# Fitting a nanobody to a clostridial adenylyltransferase

How do you bind a surface where greasy side chains sit among charged ones? Covering the hydrocarbon pays, but any charge that loses its water along the way needs a new partner. That is the problem at this mostly helical site on a probable nicotinate-nucleotide adenylyltransferase from Clostridia.

The target sequence: MKIGIFGGTFNPPHNGHLRLIETFADKLELDKVLVIPDKRPVHKICEDLALDSDRAELCRRTFTGKNYEVSTMEIDRDTDSYMIFTVNEILSKYKDAQLFLIIGSDMFLSFHKWYKYREIMKKCTLCVMSREDEDTVKALRSYAFSTLHIYMPSNEANGIIISPSSPLEISSTEIRQKISAGEDVSDVLTKEAYEFIKERGMYGYAKK

The starting nanobody: EVQLVESGGGLVQAGGSLRLSCVASGITIIYNTLAWYRQPPGNERDWVATITRDGSAYADSVKGRFTVSRDNAKNTLYLQMNSLEPEDTATYYCWDLRRNIWGQGTLVTVSS

Folding the sequences together gives this model.
Amino acid sequence: MKIGIFGGTFNPPHNGHLRLIETFADKLELDKVLVIPDKRPVHKICEDLALDSDRAELCRRTFTGKNYEVSTMEIDRDTDSYMIFTVNEILSKYKDAQLFLIIGSDMFLSFHKWYKYREIMKKCTLCVMSREDEDTVKALRSYAFSTLHIYMPSNEANGIIISPSSPLEISSTEIRQKISAGEDVSDVLTKEAYEFIKERGMYGYAKK
Amino acid sequence: EVQLVESGGGLVQAGGSLRLSCVASGITIIYNTLAWYRQPPGNERDWVATITRDGSAYADSVKGRFTVSRDNAKNTLYLQMNSLEPEDTATYYCWDLRRNIWGQGTLVTVSS
Repeated sequence: MKIGIFGGTFNPPHNGHLRLIETFADKLELDKVLVIPDKRPVHKICEDLALDSDRAELCRRTFTGKNYEVSTMEIDRDTDSYMIFTVNEILSKYKDAQLFLIIGSDMFLSFHKWYKYREIMKKCTLCVMSREDEDTVKALRSYAFSTLHIYMPSNEANGIIISPSSPLEISSTEIRQKISAGEDVSDVLTKEAYEFIKERGMYGYAKK
Repeated sequence: EVQLVESGGGLVQAGGSLRLSCVASGITIIYNTLAWYRQPPGNERDWVATITRDGSAYADSVKGRFTVSRDNAKNTLYLQMNSLEPEDTATYYCWDLRRNIWGQGTLVTVSS
């Protein structure tokens, strides 16, 4: 059983996130993709961060594909959450699963800072969404060699898959800024997620 | 509009030091993944270093000699280059990962 793992803040989730998991789900013929919103930091004021329950609901309204499942396992965790804890919990539920950790280029370029990142690599194939340009792919492969000590003679080697693809030009930060400014964002969100944002007045949305 | 402007290049003797600057406008540097690349004369651009919100990483050829950092108040990325070698001679570029935007570059020449 092939399971994709897609974690993130999702504040909000958007069509860029959806395209990322669709690309790898199709390429790898994934049986399931677990979409896992992260937990709000304890004892920190996060003025732009929506409630955990609202981010989970936005994920359910964004990631509607038959084999996509939104999991609150990180949100429900009593302690600080690290990806290795999530990976181990998934393996306890799906003992024979082949795991594919889906991440963006910017997350990959600091993967060595992740708690127990070497253990994560023993348990998961890293699936990295990349821009198509040669300079981006070179940075990712050079980083893998110089920092992770993994030689990549191609874009798919030694537990890492780099998928060059069309760029996704919108971020959650830009979406939040547009919403607070009264700009329409229906082109980068699902209808159901945008309706929820409007109903809840999220990110400074002003009902008219 | 996003702009990246490099400065601080020049001529330096082997074993010397330089600090390069990249002033960003149109983006907030702390929230973005930025990198230094260099293009030696007659060669392709090579990755030098990357800085993300969570940390930095370096090409093997510069580890222990070069340090990437940023000053959030000045919205500026730095590359501190120590123990320079003639092989470090190149035009150095600042680059924004997300937008694939380059500065115009600054020339560093390391003489024997």

All structures and changes in binding here are computed, with none measured. Numbering runs sequentially along each chain, without an antibody scheme. Every residue mentioned from 105 upward is the target's, and the rest are the binder's. Each round edits the best design so far, called the baseline.

## Round 1: R53Q, D54W, S56T

In the binder's CDR2 loop, Arg53 has no lasting contact, Asp54 grazes the target's Ser110 and Lys113, and the Ser56 backbone hydrogen-bonds to His112. With these edits, predicted binding stays about the same, so the baseline stands.

Gln53 remains free, Trp54 rests on Met107, and Thr56 keeps the backbone bond. An added hydrophobic contact evidently does not guarantee a gain.

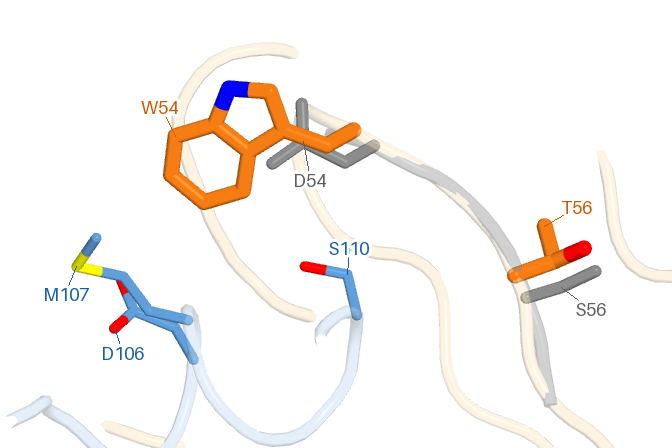
D54W and S56T with target Asp106, Met107 and Ser110, showing old side chains in gray, new ones in orange and target residues in blue. Each close-up shows one of several predicted models, with close polar atoms joined by dashes; a bond that most other predictions lack is treated as absent in the text.

## Round 2: T52K, D54S

Thr52 lies against the target's Leu109 and Ser110, hydrogen-bonding to the serine, while Asp54 makes only glancing contact. After these edits, the binder is predicted to hold on far more loosely than the baseline.

No reliable bound arrangement emerges. A long, charged lysine may not fit the threonine's niche, though D54S could contribute.

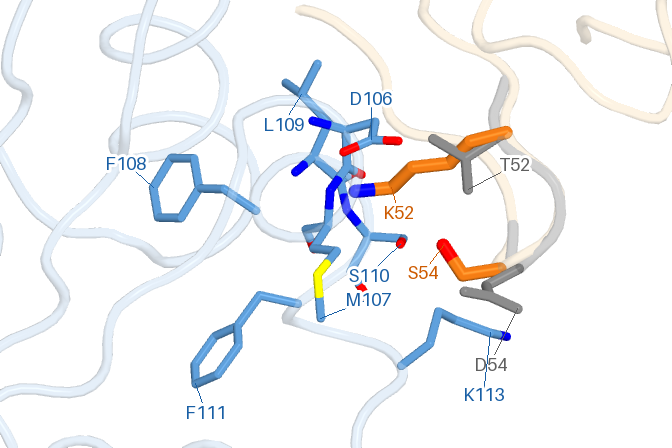
T52K and D54S overlaid on the baseline pose, near target Leu109, Ser110 and Lys113.

## Round 3: D54N, Y58T

Asp54 sits at the fringe of the interface, and Tyr58 in CDR2 bonds through its backbone to the target's Ser146. The predicted direction for binding is downward.

The variant cannot be placed with confidence. Threonine could in principle make the same backbone bond, so the contacts leave this loss unexplained.

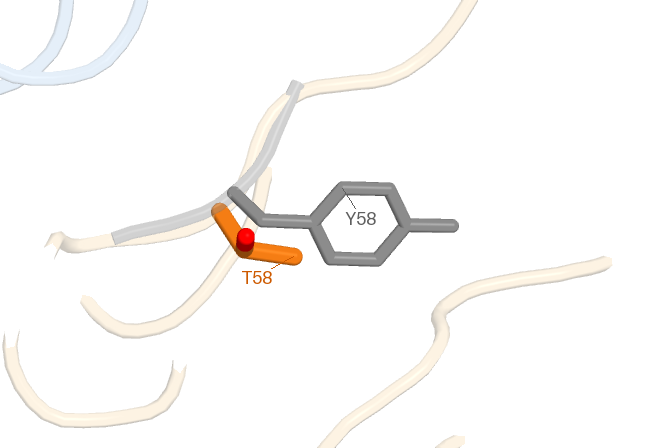
Y58T, with no target residue close enough to draw.

## Round 4: T33V, D54G, R98Y

Thr33 in CDR1 brushes the target's Asp106 and Leu109, and Asp54 is similarly peripheral. Arg98 in CDR3 forms a salt bridge with Glu174 and hydrogen bonds with Arg131 and Glu169. In sum, the prediction is a large setback.

The bound position becomes uncertain. Tyrosine cannot replace the salt bridge and glycine may loosen CDR2, but no single edit can be blamed.

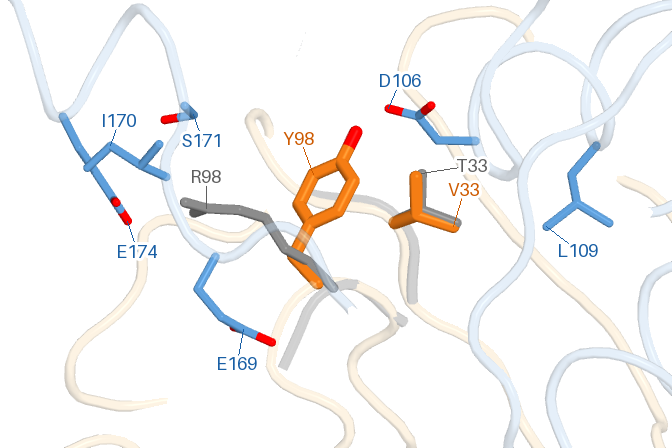
R98Y and T33V overlaid on the baseline pose, near target Asp106, Leu109, Glu169 and Glu174.

## Round 5: D54W, G55A, R98K

Asp54 skims the target's Ser110 and Lys113, Gly55 has no steady partner, and Arg98 bridges to Glu174. Making these edits is expected to improve binding, and all three enter the baseline.

Trp54 now covers Asp106, Met107 and Ser110, while Ala55 meets Ser110 and Lys113. Leu97 gains contact with Thr136, although Thr52 stops packing against Ser110 and Lys98 scarcely reaches the target. Broader CDR2 packing plausibly outweighs those losses. Since Trp54 also appears in the neutral first round, any benefit may depend on its companions.

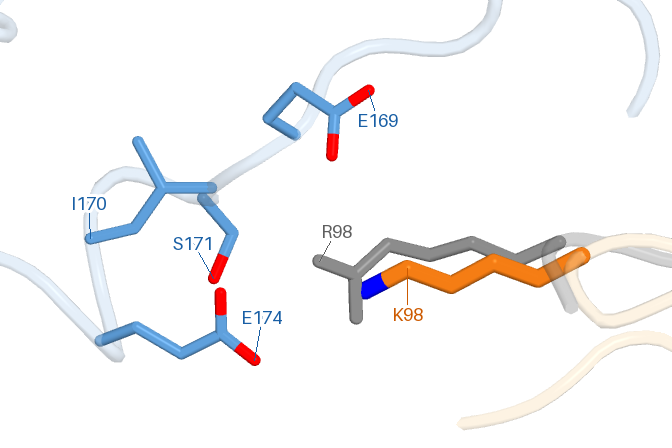
R98K beside target Glu169, Ile170, Ser171 and Glu174.

## Round 6: A55Q, A59Y

Ala55 nestles against the target's Ser110 and Lys113, and Ala59, also in CDR2, just reaches Ser146. After these edits, the modelled grip is much looser than the baseline's.

There is no trustworthy pose to inspect. Both edits replace a methyl with something much larger, so crowding is a reasonable guess.

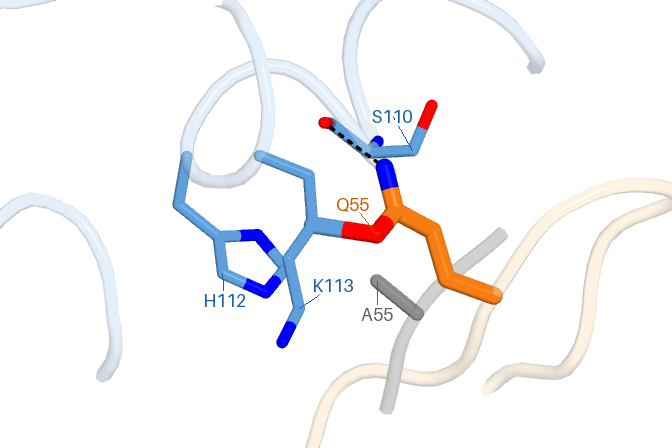
A55Q beside target Ser110, His112 and Lys113.

## Round 7: A57T, N100R

Ala57 in CDR2 rests on the target's Tyr143, and Asn100 in CDR3 on Arg131. Predicted binding moves sharply downward.

Thr57 still meets Tyr143. Arg100 gains a salt bridge with Asp133 but brings its positive charge close to Arg131. Elsewhere, Trp47 loses Tyr143 and Thr50 loses Leu109, while Glu44 escapes the like charge of Glu134. The lost packing and new repulsion may cost more than the gains repay.

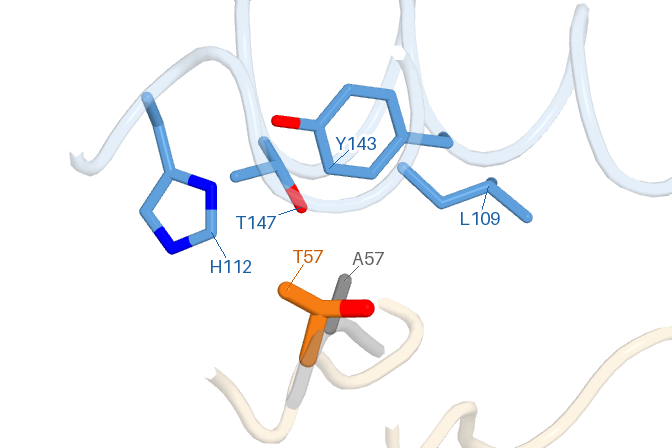
A57T among target Leu109, His112, Tyr143 and Thr147.

## Round 8: S56R, A57L, N100Y

Ser56 makes its backbone bond to the target's His112, Ala57 touches Tyr143, and Asn100 touches Arg131. The computed verdict is a major setback.

No convincing complex results. All three side chains grow, and leucine may be too bulky beside Tyr143.

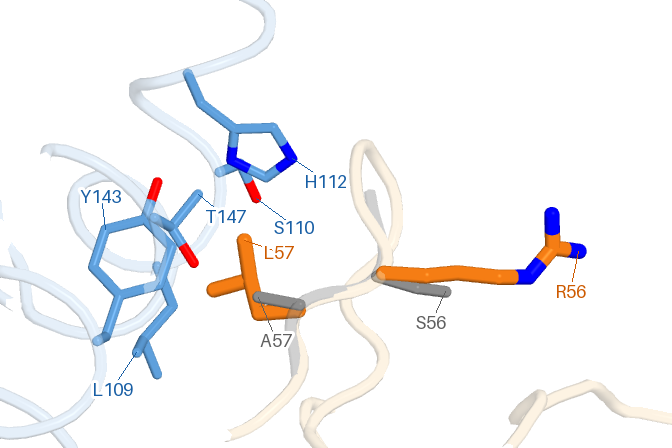
A57L and S56R overlaid on the baseline pose, near target Leu109, His112 and Tyr143.

## Round 9: I30Q, S56T

Ile30 in CDR1 has no persistent target contact, and Ser56 holds His112 through its backbone. With these edits, binding is predicted to improve, and both join the baseline.

Gln30 also finds no partner, and Thr56 keeps the same bond. The contacts do not explain the gain.

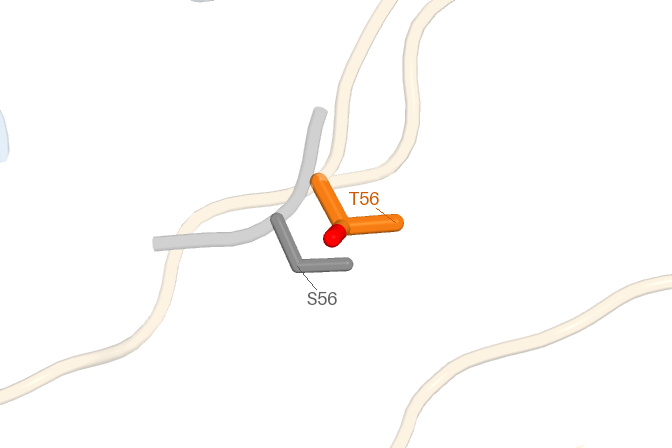
S56T, with no target residue near enough to show.

## Round 10: Y58K, R99V

The Tyr58 backbone bonds to the target's Ser146, and Arg99 in CDR3 now forms a salt bridge with Glu174. After these edits, the binder is expected to hold on far more weakly than the baseline.

Lys58 preserves the backbone bond, but Val99 loses touch with the target. Packing also disappears between Lys63 and Ser146, and between Leu97 and both Ser105 and Asp106. The missing salt bridge is a plausible cause, though it is not tested alone.

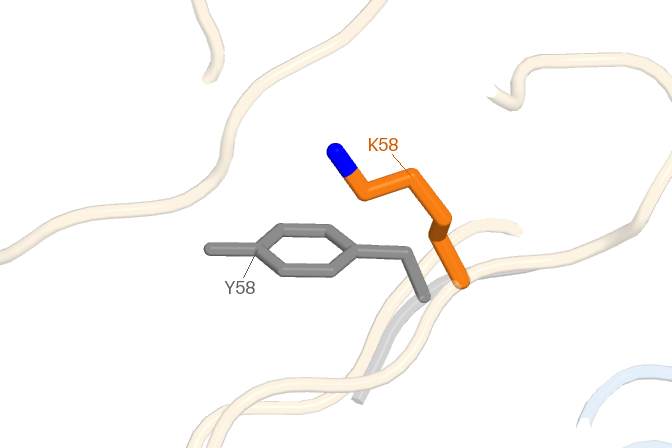
Y58K, with no target residue within drawing range.

## Round 11: T33H, W54H

Thr33 lightly touches the target's Asp106 and Leu109, while Trp54 spreads across Asp106, Met107 and Ser110. Computed binding falls steeply.

The binder's placement is unresolved. Histidine may cover less surface than tryptophan at position 54, or crowd position 33.

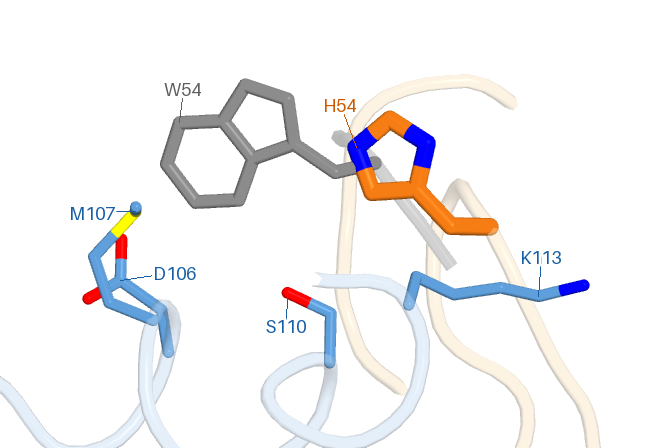
W54H beside target Asp106, Met107, Ser110 and Lys113.

## Round 12: Y58R, W95R

Tyr58 offers its backbone to the target's Ser146, and Trp95 in CDR3 leans on Thr136. The prediction for this pair is an improvement, and both edits are carried forward.

Arg58 keeps the backbone bond. Arg95 forms a salt bridge with Asp133 and a hydrogen bond to Thr136, which may compensate for the like charge of nearby Arg131. Asp60 gains packing against Phe145, while Leu97 lets go of Ser105 and Asp106, and Lys98 loses a salt bridge to Glu174. Arg95 offers the more visible explanation, but Arg58 may share the credit.

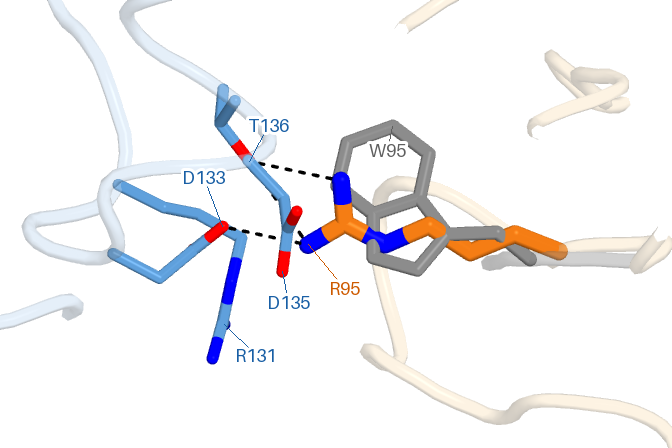
W95R among target Arg131, Asp133, Asp135 and Thr136.

## Round 13: W54D, R95W

Two positions return to their starting residues. Trp54 currently covers the patch around the target's Met107, and Arg95 pairs with Asp133 and Thr136. Reverting them is predicted to compromise binding, so the baseline keeps both.

Asp54 again only grazes the surface, and Trp95 rests on Thr136 without a salt bridge. Leu97 recovers Ser105 and Asp106 and adds a backbone bond to Arg131, apparently too little compensation. This suggests that Trp54, Arg95 or both matter.

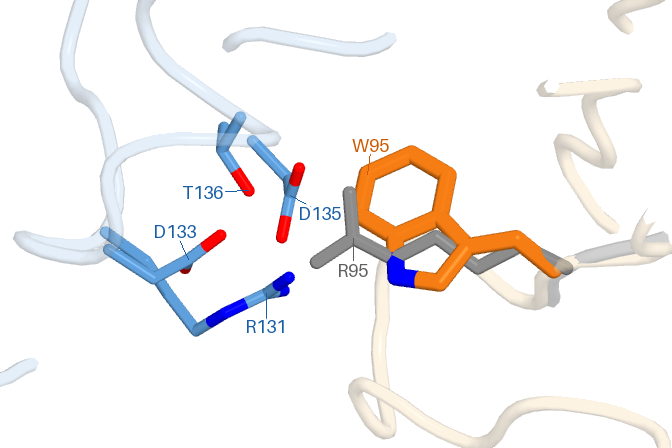
R95W among target Arg131, Asp133, Asp135 and Thr136.

## Round 14: T33L, A57G

Thr33 sits just within reach of the target's Asp106 and Leu109, and Ala57 presses on Tyr143. After these edits, the predicted hold is far looser than the baseline's.

No dependable pose appears. Glycine removes the methyl beside Tyr143 and leucine adds bulk at position 33, either of which could spoil the fit.

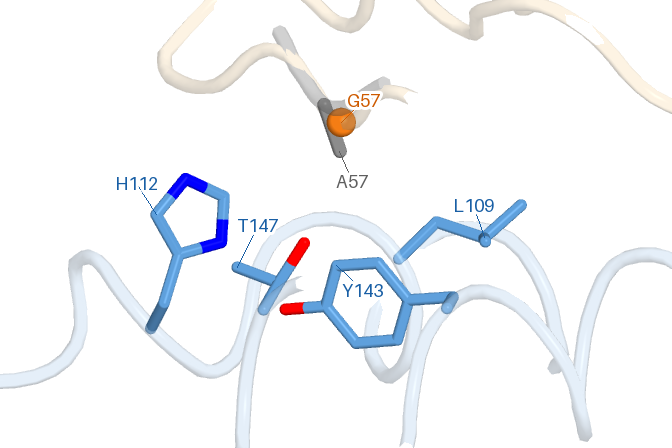
A57G overlaid on the baseline pose, near target Leu109, His112, Tyr143 and Thr147.

## Round 15: A55R, T56V

Ala55 contacts the target's Ser110 and Lys113, and the Thr56 backbone bonds to His112. Expected binding drops a long way.

The bound geometry is unclear. Arginine may crowd the site and repel Lys113, although losing the threonine hydroxyl could also matter.

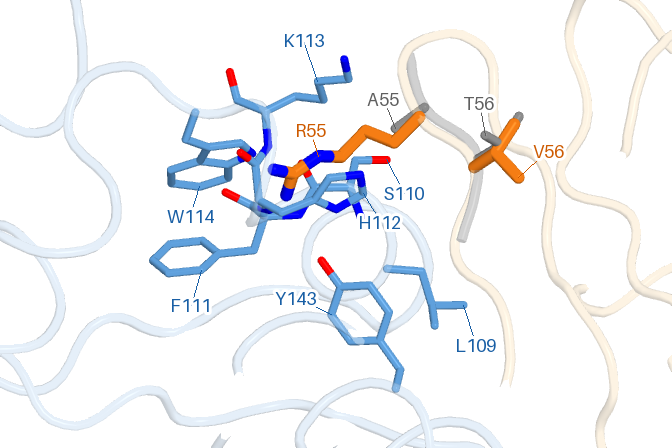
A55R and T56V overlaid on the baseline pose, near target Ser110, His112 and Lys113.

## Round 16: R95H, L97T

Arg95 engages the target's Asp133 and Thr136, while Leu97 only brushes Leu109 and Arg131. Together, the edits amount to a large predicted setback.

The new contacts cannot be read reliably. Histidine, shorter and mostly neutral, probably cannot sustain the salt bridge, and the effect of L97T cannot be separated out.

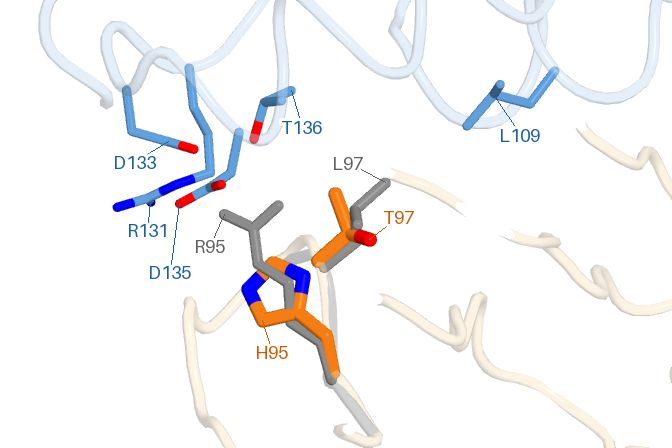
R95H and L97T overlaid on the baseline pose, near target Leu109, Arg131, Asp133 and Thr136.

## The resulting design

The best design comes from round 12. It carries I30Q, D54W, G55A, S56T, Y58R, W95R and R98K, and is predicted to bind far better than the start, with a confidently modelled interface.

Its sequence: EVQLVESGGGLVQAGGSLRLSCVASGITIQYNTLAWYRQPPGNERDWVATITRWATARADSVKGRFTVSRDNAKNTLYLQMNSLEPEDTATYYCRDLKRNIWGQGTLVTVSS

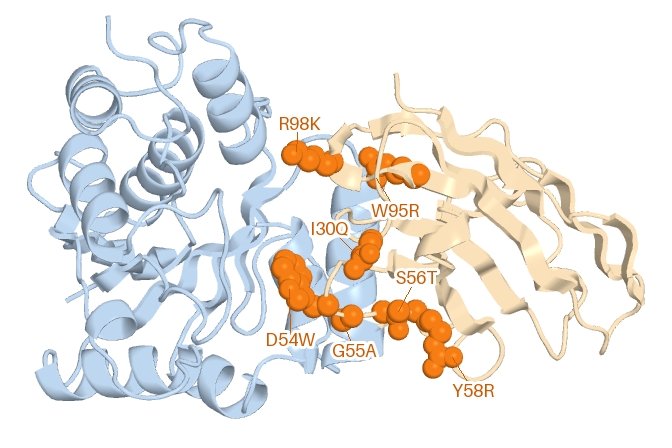
The whole final complex, with the target in pale blue, the binder in pale orange and the side chains that differ from the start as orange spheres.

## What this target wants

The predictions favor a closely fitted CDR2: a small hydroxyl-bearing residue at 52 for the target's Ser110, a broad aromatic at 54 over Met107, and alanines at 55 and 57 against Lys113 and Tyr143, respectively. Positions 56 and 58 bond through their backbones, so their side-chain needs are less clear. In CDR3, the predictions favor a long cation at 95 that reaches both Asp133 and Thr136.

The unedited framework also carries much of the modelled interface. Trp47 lies across the target's Ala139, Ser142 and Tyr143, while Tyr37, Arg45 and Trp102 gather around Asp135, and Glu44 pairs with Lys138.

Because edits always come in groups, the warnings are inferences. The predictions disfavor added bulk at binder positions 33, 52 and 100, anything larger than alanine at 55, replacing Ala57, and removing the positive charge at 99.